The target was the oligopeptide transport ATP-binding protein OppD from Actinomycetes.

Target sequence: MISVRAQIFDIFDTHRPGMSRKAKTARAEELLTLVGVDPSRLSSFPHELSGGMRQRMMIAMALALDPQVMIMDEPTTALDVVVQRGIIREIMRLREKLGFAVIFITHDLPMLIEISDRIAIMLQGQIVEEGTAEEIYRDPQHEYTRRLLSSFPSLKGERGDFVRTGVSQEGVR

Starting minibinder sequence: MRIRVAPKGGGAPTADELAVLAEAIEDPVARRALEAYVRVYRRLEGHEKLSPWDRTYRMLKLLVEVEEEDRQ

Predicted starting complex, target first:
């Protein structure tokens, strides 16, 4: 069983050999603060963390090496909706602050439409449609894309799968 | 922010599917990052029982090997 601290330090040692223990400690504490986790949690084991806190810590690990691109592979699986939205919001805030690009890989098309610049729709190993989030949302071309969009509630909080330009959301997130 | 993928229903994407996505990325930095991710992803195929935490940790460690290959 390996603590969060030991795993983060091992990532530093693997990629940046020669970091002093003081530098590793300072960077690890900075990373936890960035993701909104008390640095005392460095002594925790991953299984002791709540699902949302564990996800934030995984983001901290990914940020440890100052990446230019962060890849989020199904980042919201097994989390409740409120926690998921908080984590996504935090990632987007960190992206703005730190300047990395984000690639989300997920089946959550409504989330992608809300936060993404561009969306690619994949079916049977092929990209069947690609465009800006607005293009995909407003004028889906492929039948599969249309079916995906129709299976989700309106982002405006109204019934149906139509959403207009200029968000007027009431209630549901 | 460059590319999002909505995986086809019912599962994680395959390494080949991610490679197709990488070819579609216009930005060379993001494309190379996803290509490196694909190579790490392929090395972990067959280890689908790993927790998300353990998978993330192993992928980050394996990036050293992929980065060394790129420097040749």
């Amino acid at each position: 069983m390996i603590s969060v601290r030991a795993q983060i330090f091992d990532i530093f040692d693997t990629h940046r050999p020669g970091m002093s223990r003081k530098a590793k400690t300072a960077r690890a504490e900075e990373l936890l603060t960035l993701v909104g986790v008390d640095p005392s949690r460095l002594s925790s084991f991953p299984h002791e963390l709540s699902g949302g806190m564990r996800q934030r810590m995984m983001i901290a690990m990914a940020l440890a090496l100052d990446p230019q691109v962060m890849i989020m592979d199904e980042p919201t699986t097994a989390l409740d909706v409120v926690v998921q939205r908080g984590i996504i919001r935090e990632i987007m805030r960190l992206r703005e602050k730190l300047g990395f690009a984000v690639i989300f890989i997920t089946h959550d098309l409504p989330m992608l439409i809300e936060i993404s610049d561009r969306i690619a729709i994949m079916l049977q190993g092929q990209i069947v449609e690609e465009g800006t989030a607005e293009e995909i949302y407003r004028d889906p071309q492929h039948e599969y894309t249309r079916r995906l969009l129709s299976s989700f509630p309106s982002l405006k909080g109204e019934r149906g799968d139509f959403v207009r330009t200029g968000v007027s959301q009431e209630g549901v997130r | 922010m460059r590319i999002r993928v909505a995986p086809k229903g019912g599962g994680a994407p395959t390494a080949d599917e991610l490679a197709v996505l990488a070819e579609a990325i216009e930005d060379p930095v993001a494309r190379r990052a996803l290509e490196a991710y694909v190579r790490v992803y392929r090395r972990l195929e067959g280890h689908e029982k790993l927790s998300p935490w353990d998978r993330t940790y192993r992928m980050l460690k394996l990036l050293v090997e992929v980065e060394e290959e790129d420097r040749q």

All structures and binding effects described here were inferred by computation, and none was observed experimentally.

## Step 1: Position 17

Due to E17A, the predicted interaction was essentially undisturbed. Glu17, in the binder's first helix, had rested against the target's Met122 and Gly125 and formed a hydrogen bond with the Gly125 backbone. Alanine only grazed Met122. The binder shifted, bringing its Val5 against Met122, which may have offset the loss. The starting design remained the running best.

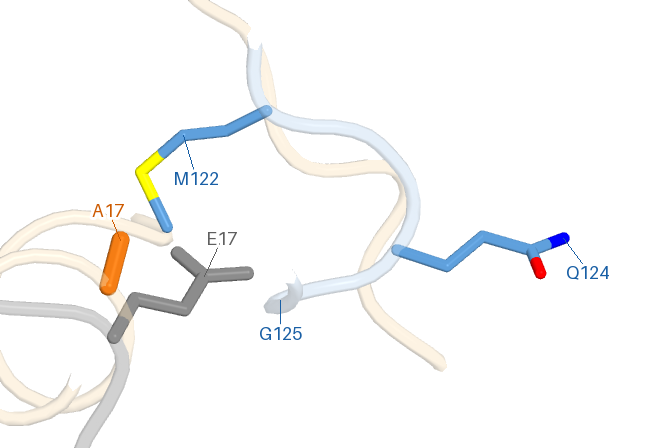
E17A beside the target's Met122, Gln124 and Gly125, with the old side chain in gray, the new one in orange and target residues in blue. Each close-up shows one of several predicted models, with close polar atoms joined by dashes; a bond that most other predictions lack is treated as absent in the text.

## Step 2: Position 7

With P7R, the binder was predicted to hold the target more avidly. Pro7, in the loop after the binder's strand, had lightly brushed the target's His107, Met122 and Tyr144. Arginine extended this faint contact to Glu74 and Thr106. A positive charge near Glu74, or a less constrained backbone, may have helped, although such weak contacts did not establish a cause. This design became the running best.

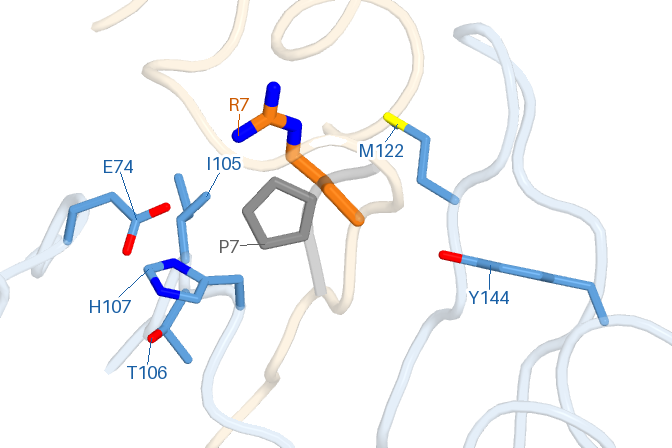
P7R among the target's Glu74, Thr106, His107, Met122 and Tyr144.

## Step 3: Positions 20 and 64

Carrying V20Y/V64Q, the binder was expected to bind worse than the running best. Val20 in its first helix had lain against the target's Met122 and Ile127, whereas the larger tyrosine met Gln126 and Ile127. In the third helix, Gln64 kept valine's contacts with the target's Thr14 and His15 and added a hydrogen bond to His15. Losing the nonpolar contact with Met122 may have outweighed that bond, but the mutations were not separated, and neither was retained.

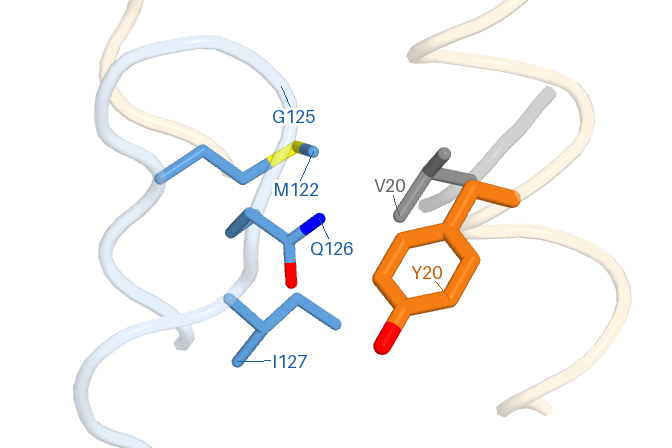
V20Y near the target's Met122, Gly125, Gln126 and Ile127.

## Step 4: Positions 7, 20 and 52

In the model, R7K/V20S/P52V appeared to compromise binding severely. The binder's Arg7 had skimmed the target around Glu74, Val20 had covered Met122 and Ile127, and Pro52 in the third helix had leaned on Met58. The variant could not be placed reliably on the target, leaving no new contacts to interpret. A small, polar serine may have suited the hydrophobic patch poorly, but any of the mutations could have contributed. All were discarded.

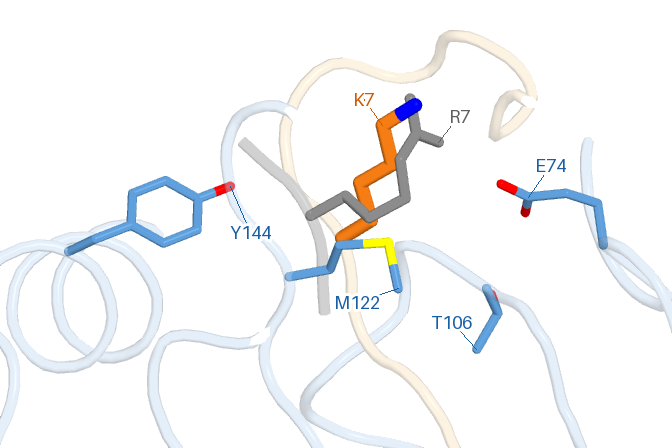
R7K with the target's Glu74, Thr106, Met122 and Tyr144.

## Step 5: Positions 6 and 61

Due to A6K/K61F, the computed interaction was greatly undermined. Ala6 in the binder's strand had made backbone hydrogen bonds with the target's Ala120 and Met122, while Lys61 in the third helix had formed a salt bridge with the target's Asp10. Again, no dependable binding arrangement emerged. Phenylalanine could not supply that salt bridge, and Lys6 may have put a charge into largely nonpolar surroundings, but their shares of the loss were unknown. The running best stood.

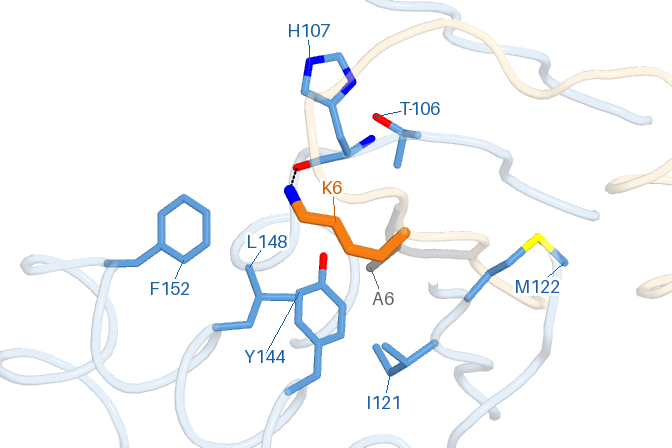
A6K near the target's His107, Ile121, Met122, Tyr144 and Leu148.

## Step 6: Position 60

With L60V, the binder was predicted to engage the target less avidly. Leu60 in its third helix had nestled among the target's Met61, Ala62 and Leu65. Valine lost these contacts and met Ile11 instead, and nearby contacts along the helix rearranged. Because valine is also hydrophobic, its shorter reach or its branching next to the backbone was the likelier problem. Leucine was kept.

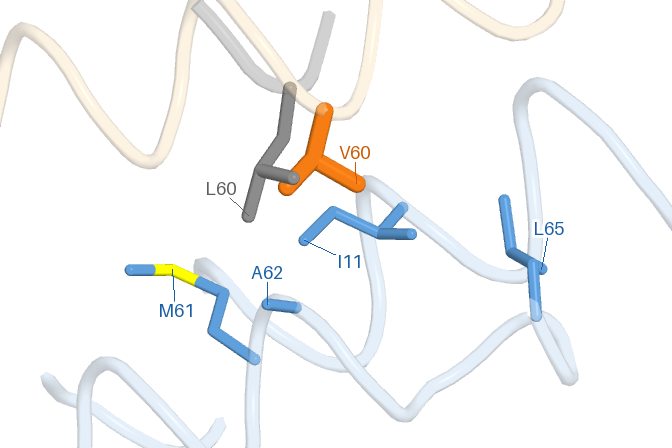
L60V among the target's Ile11, Met61, Ala62 and Leu65.

## Step 7: Positions 4, 13 and 30

Carrying R4G/P13A/A30L, the binder was expected to bind far better than the running best. Arg4 in its strand had contacted the target's Phe104, Leu112 and Ser116. Glycine gave up those contacts, including a hydrogen bond to Ser116, but preserved the backbone pairing with Arg118 and Ala120. In the binder's loop, Pro13 had rested on the target's Asp73, and Ala13 now made a backbone hydrogen bond to it. In the second helix, Leu30 settled against the target's Val69, which alanine had scarcely reached.

Removing a bulky, charged side chain may have let the strand sit closer, since the binder's Ile3 and Ala6 gained contacts with the target's Ile103 and Ile121, respectively. Alanine also has the backbone NH that proline lacks, and leucine added nonpolar surface. No mutation could be credited alone, and all three were carried forward.

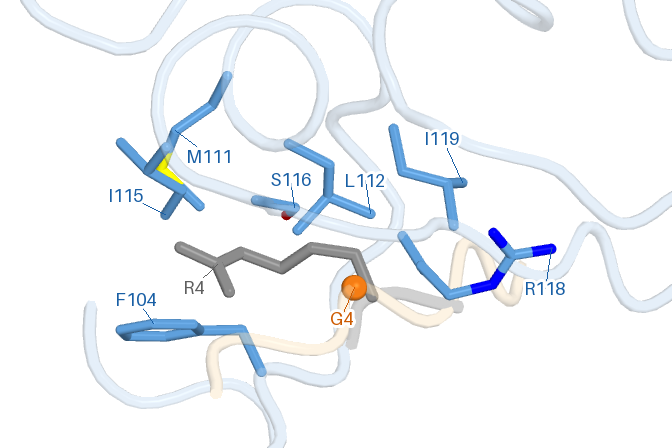
R4G near the target's Phe104, Leu112, Ser116 and Arg118.

## Step 8: Position 6

According to the prediction, A6Y appeared to be neutral. The binder's Ala6 had touched the target's Ile121. Tyrosine kept this contact and the backbone pairing while also reaching His107, Leu109, Tyr144 and Leu148. Small contact losses at the binder's Arg2 and Val20 may have cancelled any gain. The site evidently had room for a ring, so size alone was unlikely to explain step 5. Alanine stayed.

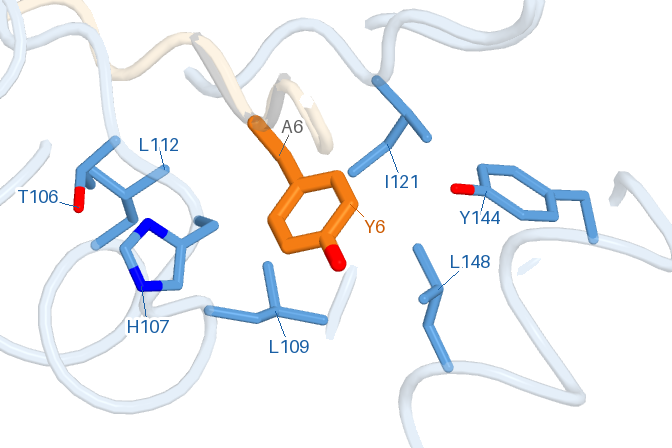
A6Y among the target's His107, Leu109, Ile121, Tyr144 and Leu148.

## Step 9: Position 2

Due to R2M, the modelled interaction was neither appreciably reinforced nor undermined. Arg2 in the binder's strand had formed a salt bridge with the target's Asp117 but also lay near the like-charged Arg95. Methionine removed both attraction and repulsion, lay against the target's Arg95, Val102, Phe104 and Ser116, and kept the backbone bonds. These effects plausibly balanced, and the mutation was not adopted at this step.

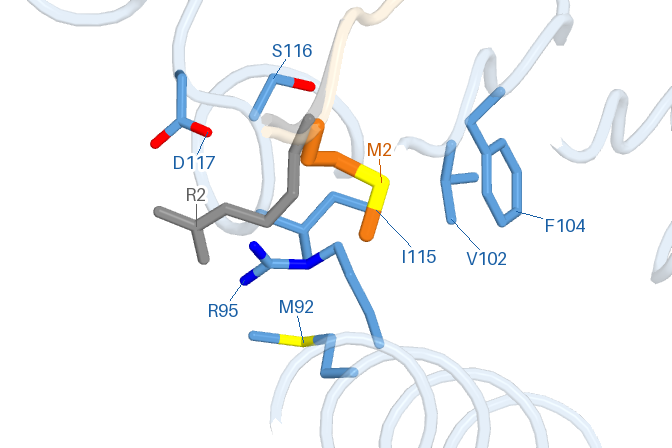
R2M near the target's Arg95, Val102, Phe104, Ser116 and Asp117.

## Step 10: Positions 1 and 53

With M1Q/W53F, the binder was predicted to hold the target much as before. Its first residue bonded to the target's Val102 through the backbone, which glutamine did equally well. Trp53 in the third helix had occupied a site formed by the target's Val4, Gln7, Pro46, Arg54, Met57, Met58 and Met61. Phenylalanine lost the Val4 contact and a hydrogen bond to Gln7 but kept the rest, suggesting that aromatic bulk mattered more than that bond. The running best was unchanged.

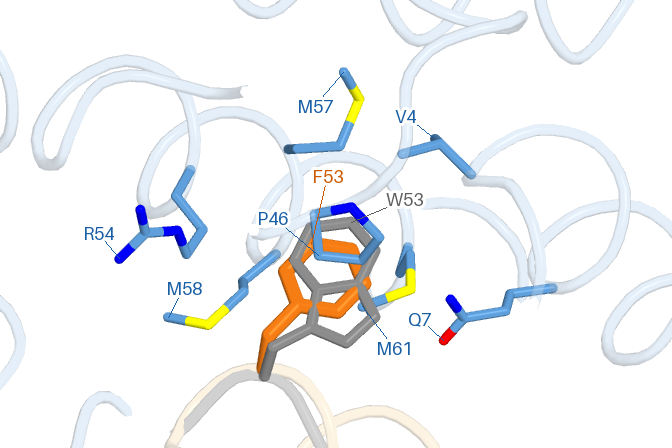
W53F among the target's Val4, Gln7, Pro46, Arg54, Met57, Met58 and Met61.

## Step 11: Positions 2 and 12

Carrying R2M/A12Y, the binder was expected to bind better than the running best. Met2 again traded the salt bridge to the target's Asp117 for packing, here against Arg95, Val102, Ile115 and Ser116. In the binder's loop, Tyr12 lay against the target's Asp73, which alanine had only brushed, and the binder's Arg55 gained a salt bridge to the same aspartate. Since R2M alone had been neutral, the gain probably came from the tyrosine, either by itself or together with methionine. Both were carried forward.

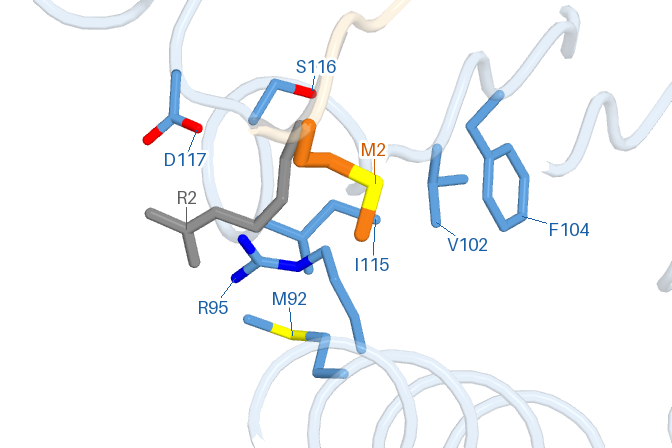
R2M beside the target's Arg95, Val102, Ile115, Ser116 and Asp117.

## Step 12: Positions 30, 33 and 63

In the calculation, L30R/A33L/L63F appeared to leave binding about the same. Arg30 and Leu33 in the binder's second helix both maintained contact with the target's Val69, and arginine also reached Ala101, presumably using its aliphatic stem. Phe63 in the third helix, like leucine before it, only skimmed the target's Leu65. The salt bridge from the binder's Arg55 to the target's Asp73 disappeared without an evident net cost. None of the mutations was kept.

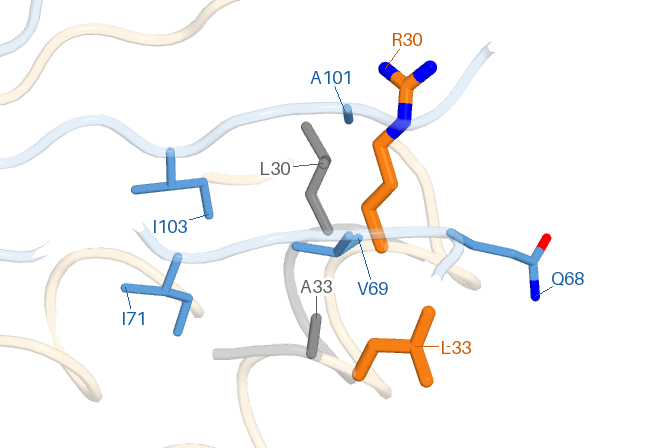
L30R/A33L near the target's Gln68, Val69, Ile71, Ala101 and Ile103.

## Step 13: Position 30

Due to L30M, the predicted interaction was little altered. The binder's Leu30 had contacted the target's Val69, whereas methionine lay against Ala101 and Ile103. One nonpolar contact seemed able to replace another, consistent with the tolerance seen for arginine. Leucine remained.

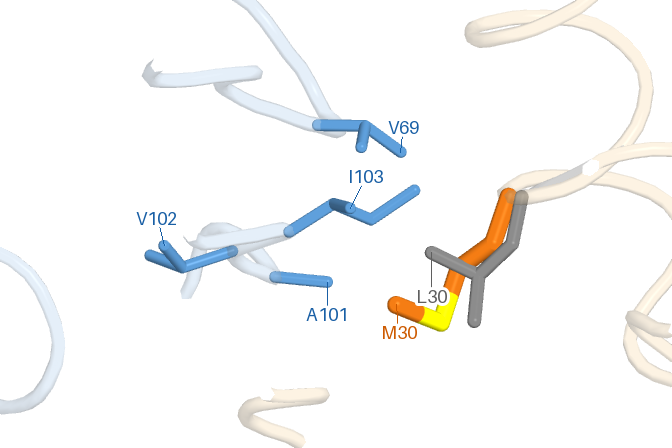
L30M beside the target's Val69, Ala101 and Ile103.

## Step 14: Positions 17, 20 and 60

With E17I/V20I/L60I, the binder was predicted to bind less avidly. Ile17 kept the target's Met122 but exchanged Gly125 for Ile105, Ile20 added Gly125 to valine's contacts, and Ile60 added Ile11 to leucine's. Despite this extra packing, the binder's Tyr12 and Ala13 both lost their hold on the target's Asp73, which its Arg7 now engaged instead. That rearrangement may have been costly, as may branching next to the backbone at position 60, a feature shared with valine. The set was rejected.

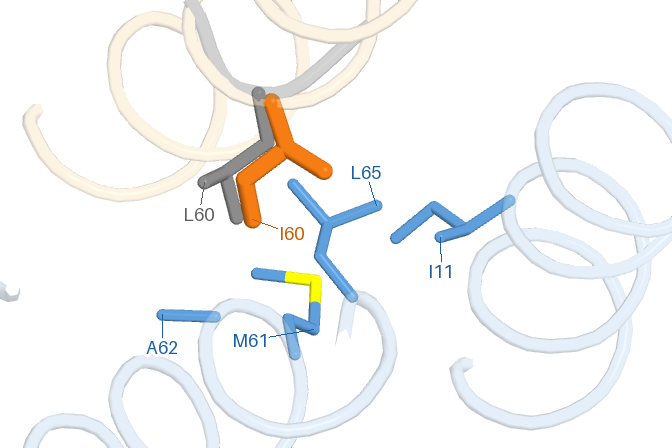
L60I near the target's Ile11, Met61, Ala62 and Leu65.

## Step 15: Positions 3, 13 and 61

Carrying I3V/A13S/K61P, the binder was expected to bind far worse than the running best. Val3 preserved the strand's backbone bonds to the target's Val102 and Phe104, and Ser13 added a hydrogen bond to Asp73. Pro61, however, lost the salt bridge to the target's Asp10 and made no stable contact, while the binder's Tyr41 and Arg55 lost their bonds to Asp73. Proline, which tends to disrupt helices, was the likeliest cause, although it was not tested alone. The mutations were dropped.

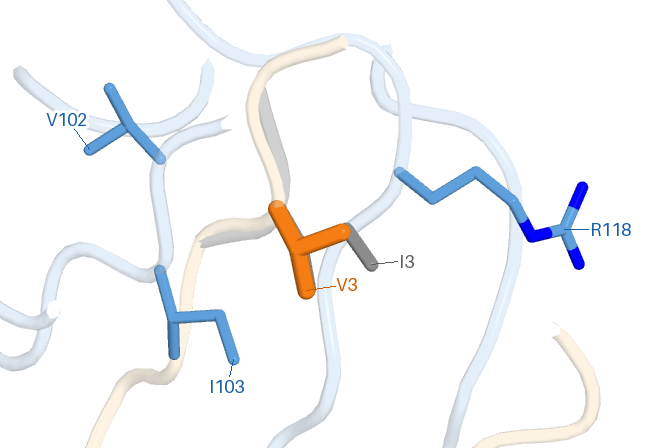
I3V beside the target's Val102, Ile103 and Arg118.

## Step 16: Position 55

As modelled, R55H appeared to compromise binding. Arg55 in the binder's third helix had formed a salt bridge with the target's Asp73, whereas the shorter, mostly uncharged histidine found no lasting partner. The binder's Tyr41 also lost its hydrogen bond to Asp73, and its Val20 lost contact with the target's Met122. Because the salt bridge had vanished in step 12 without a net penalty, these wider losses may have contributed. Arginine was retained.

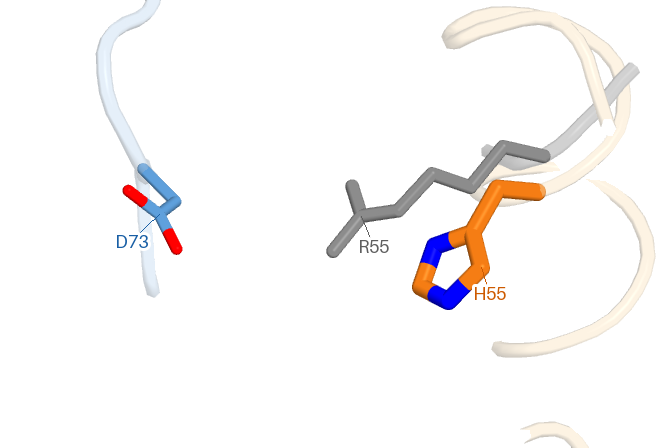
R55H near the target's Asp73.

## The resulting design and the target's preferences

The best design overall came from step 11 and carried R2M/R4G/P7R/A12Y/P13A/A30L. It was predicted to bind far better than the starting design, with a confidently modelled interface.

Final minibinder sequence: MMIGVARKGGGYATADELAVLAEAIEDPVLRRALEAYVRVYRRLEGHEKLSPWDRTYRMLKLLVEVEEEDRQ

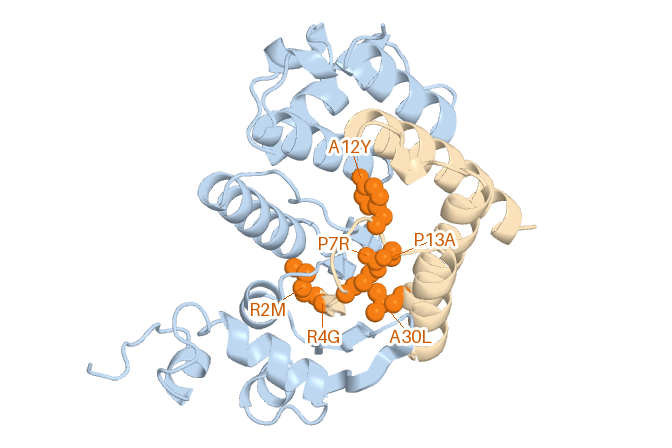
The whole final complex, with the target in pale blue, the binder in pale orange and side chains that differ from the start as orange spheres.

The predictions favored a binder whose first seven residues paired through their backbone with the target's Val102 to Thr106 on one side and Asp117 to Met122 on the other. Glycine at binder position 4 belonged to the most improved combination, arginine was preferred to proline at 7, and positions 2 and 6 tolerated large uncharged side chains. Around the target's Asp73, the favored arrangement comprised the binder's Tyr12, the backbone of Ala13, Tyr41 and Arg55.

Elsewhere, the predictions favored nonpolar side chains of suitable shape: valine at binder position 20 against the target's Met122 and Ile127, leucine or a similarly long residue at 30 near Val69, an aromatic ring at 53 beside Met57 and Met58, and leucine at 60 against Met61, Ala62 and Leu65. They also supported keeping the binder's Lys61 opposite the target's Asp10, although the evidence at 20 and 61 came only from combined mutations. They argued against valine at 60, histidine at 55 and, less certainly, lysine at 6 or proline within the third helix. Additional contacts did not by themselves improve predicted binding, particularly when the arrangement around the target's Asp73 was disturbed.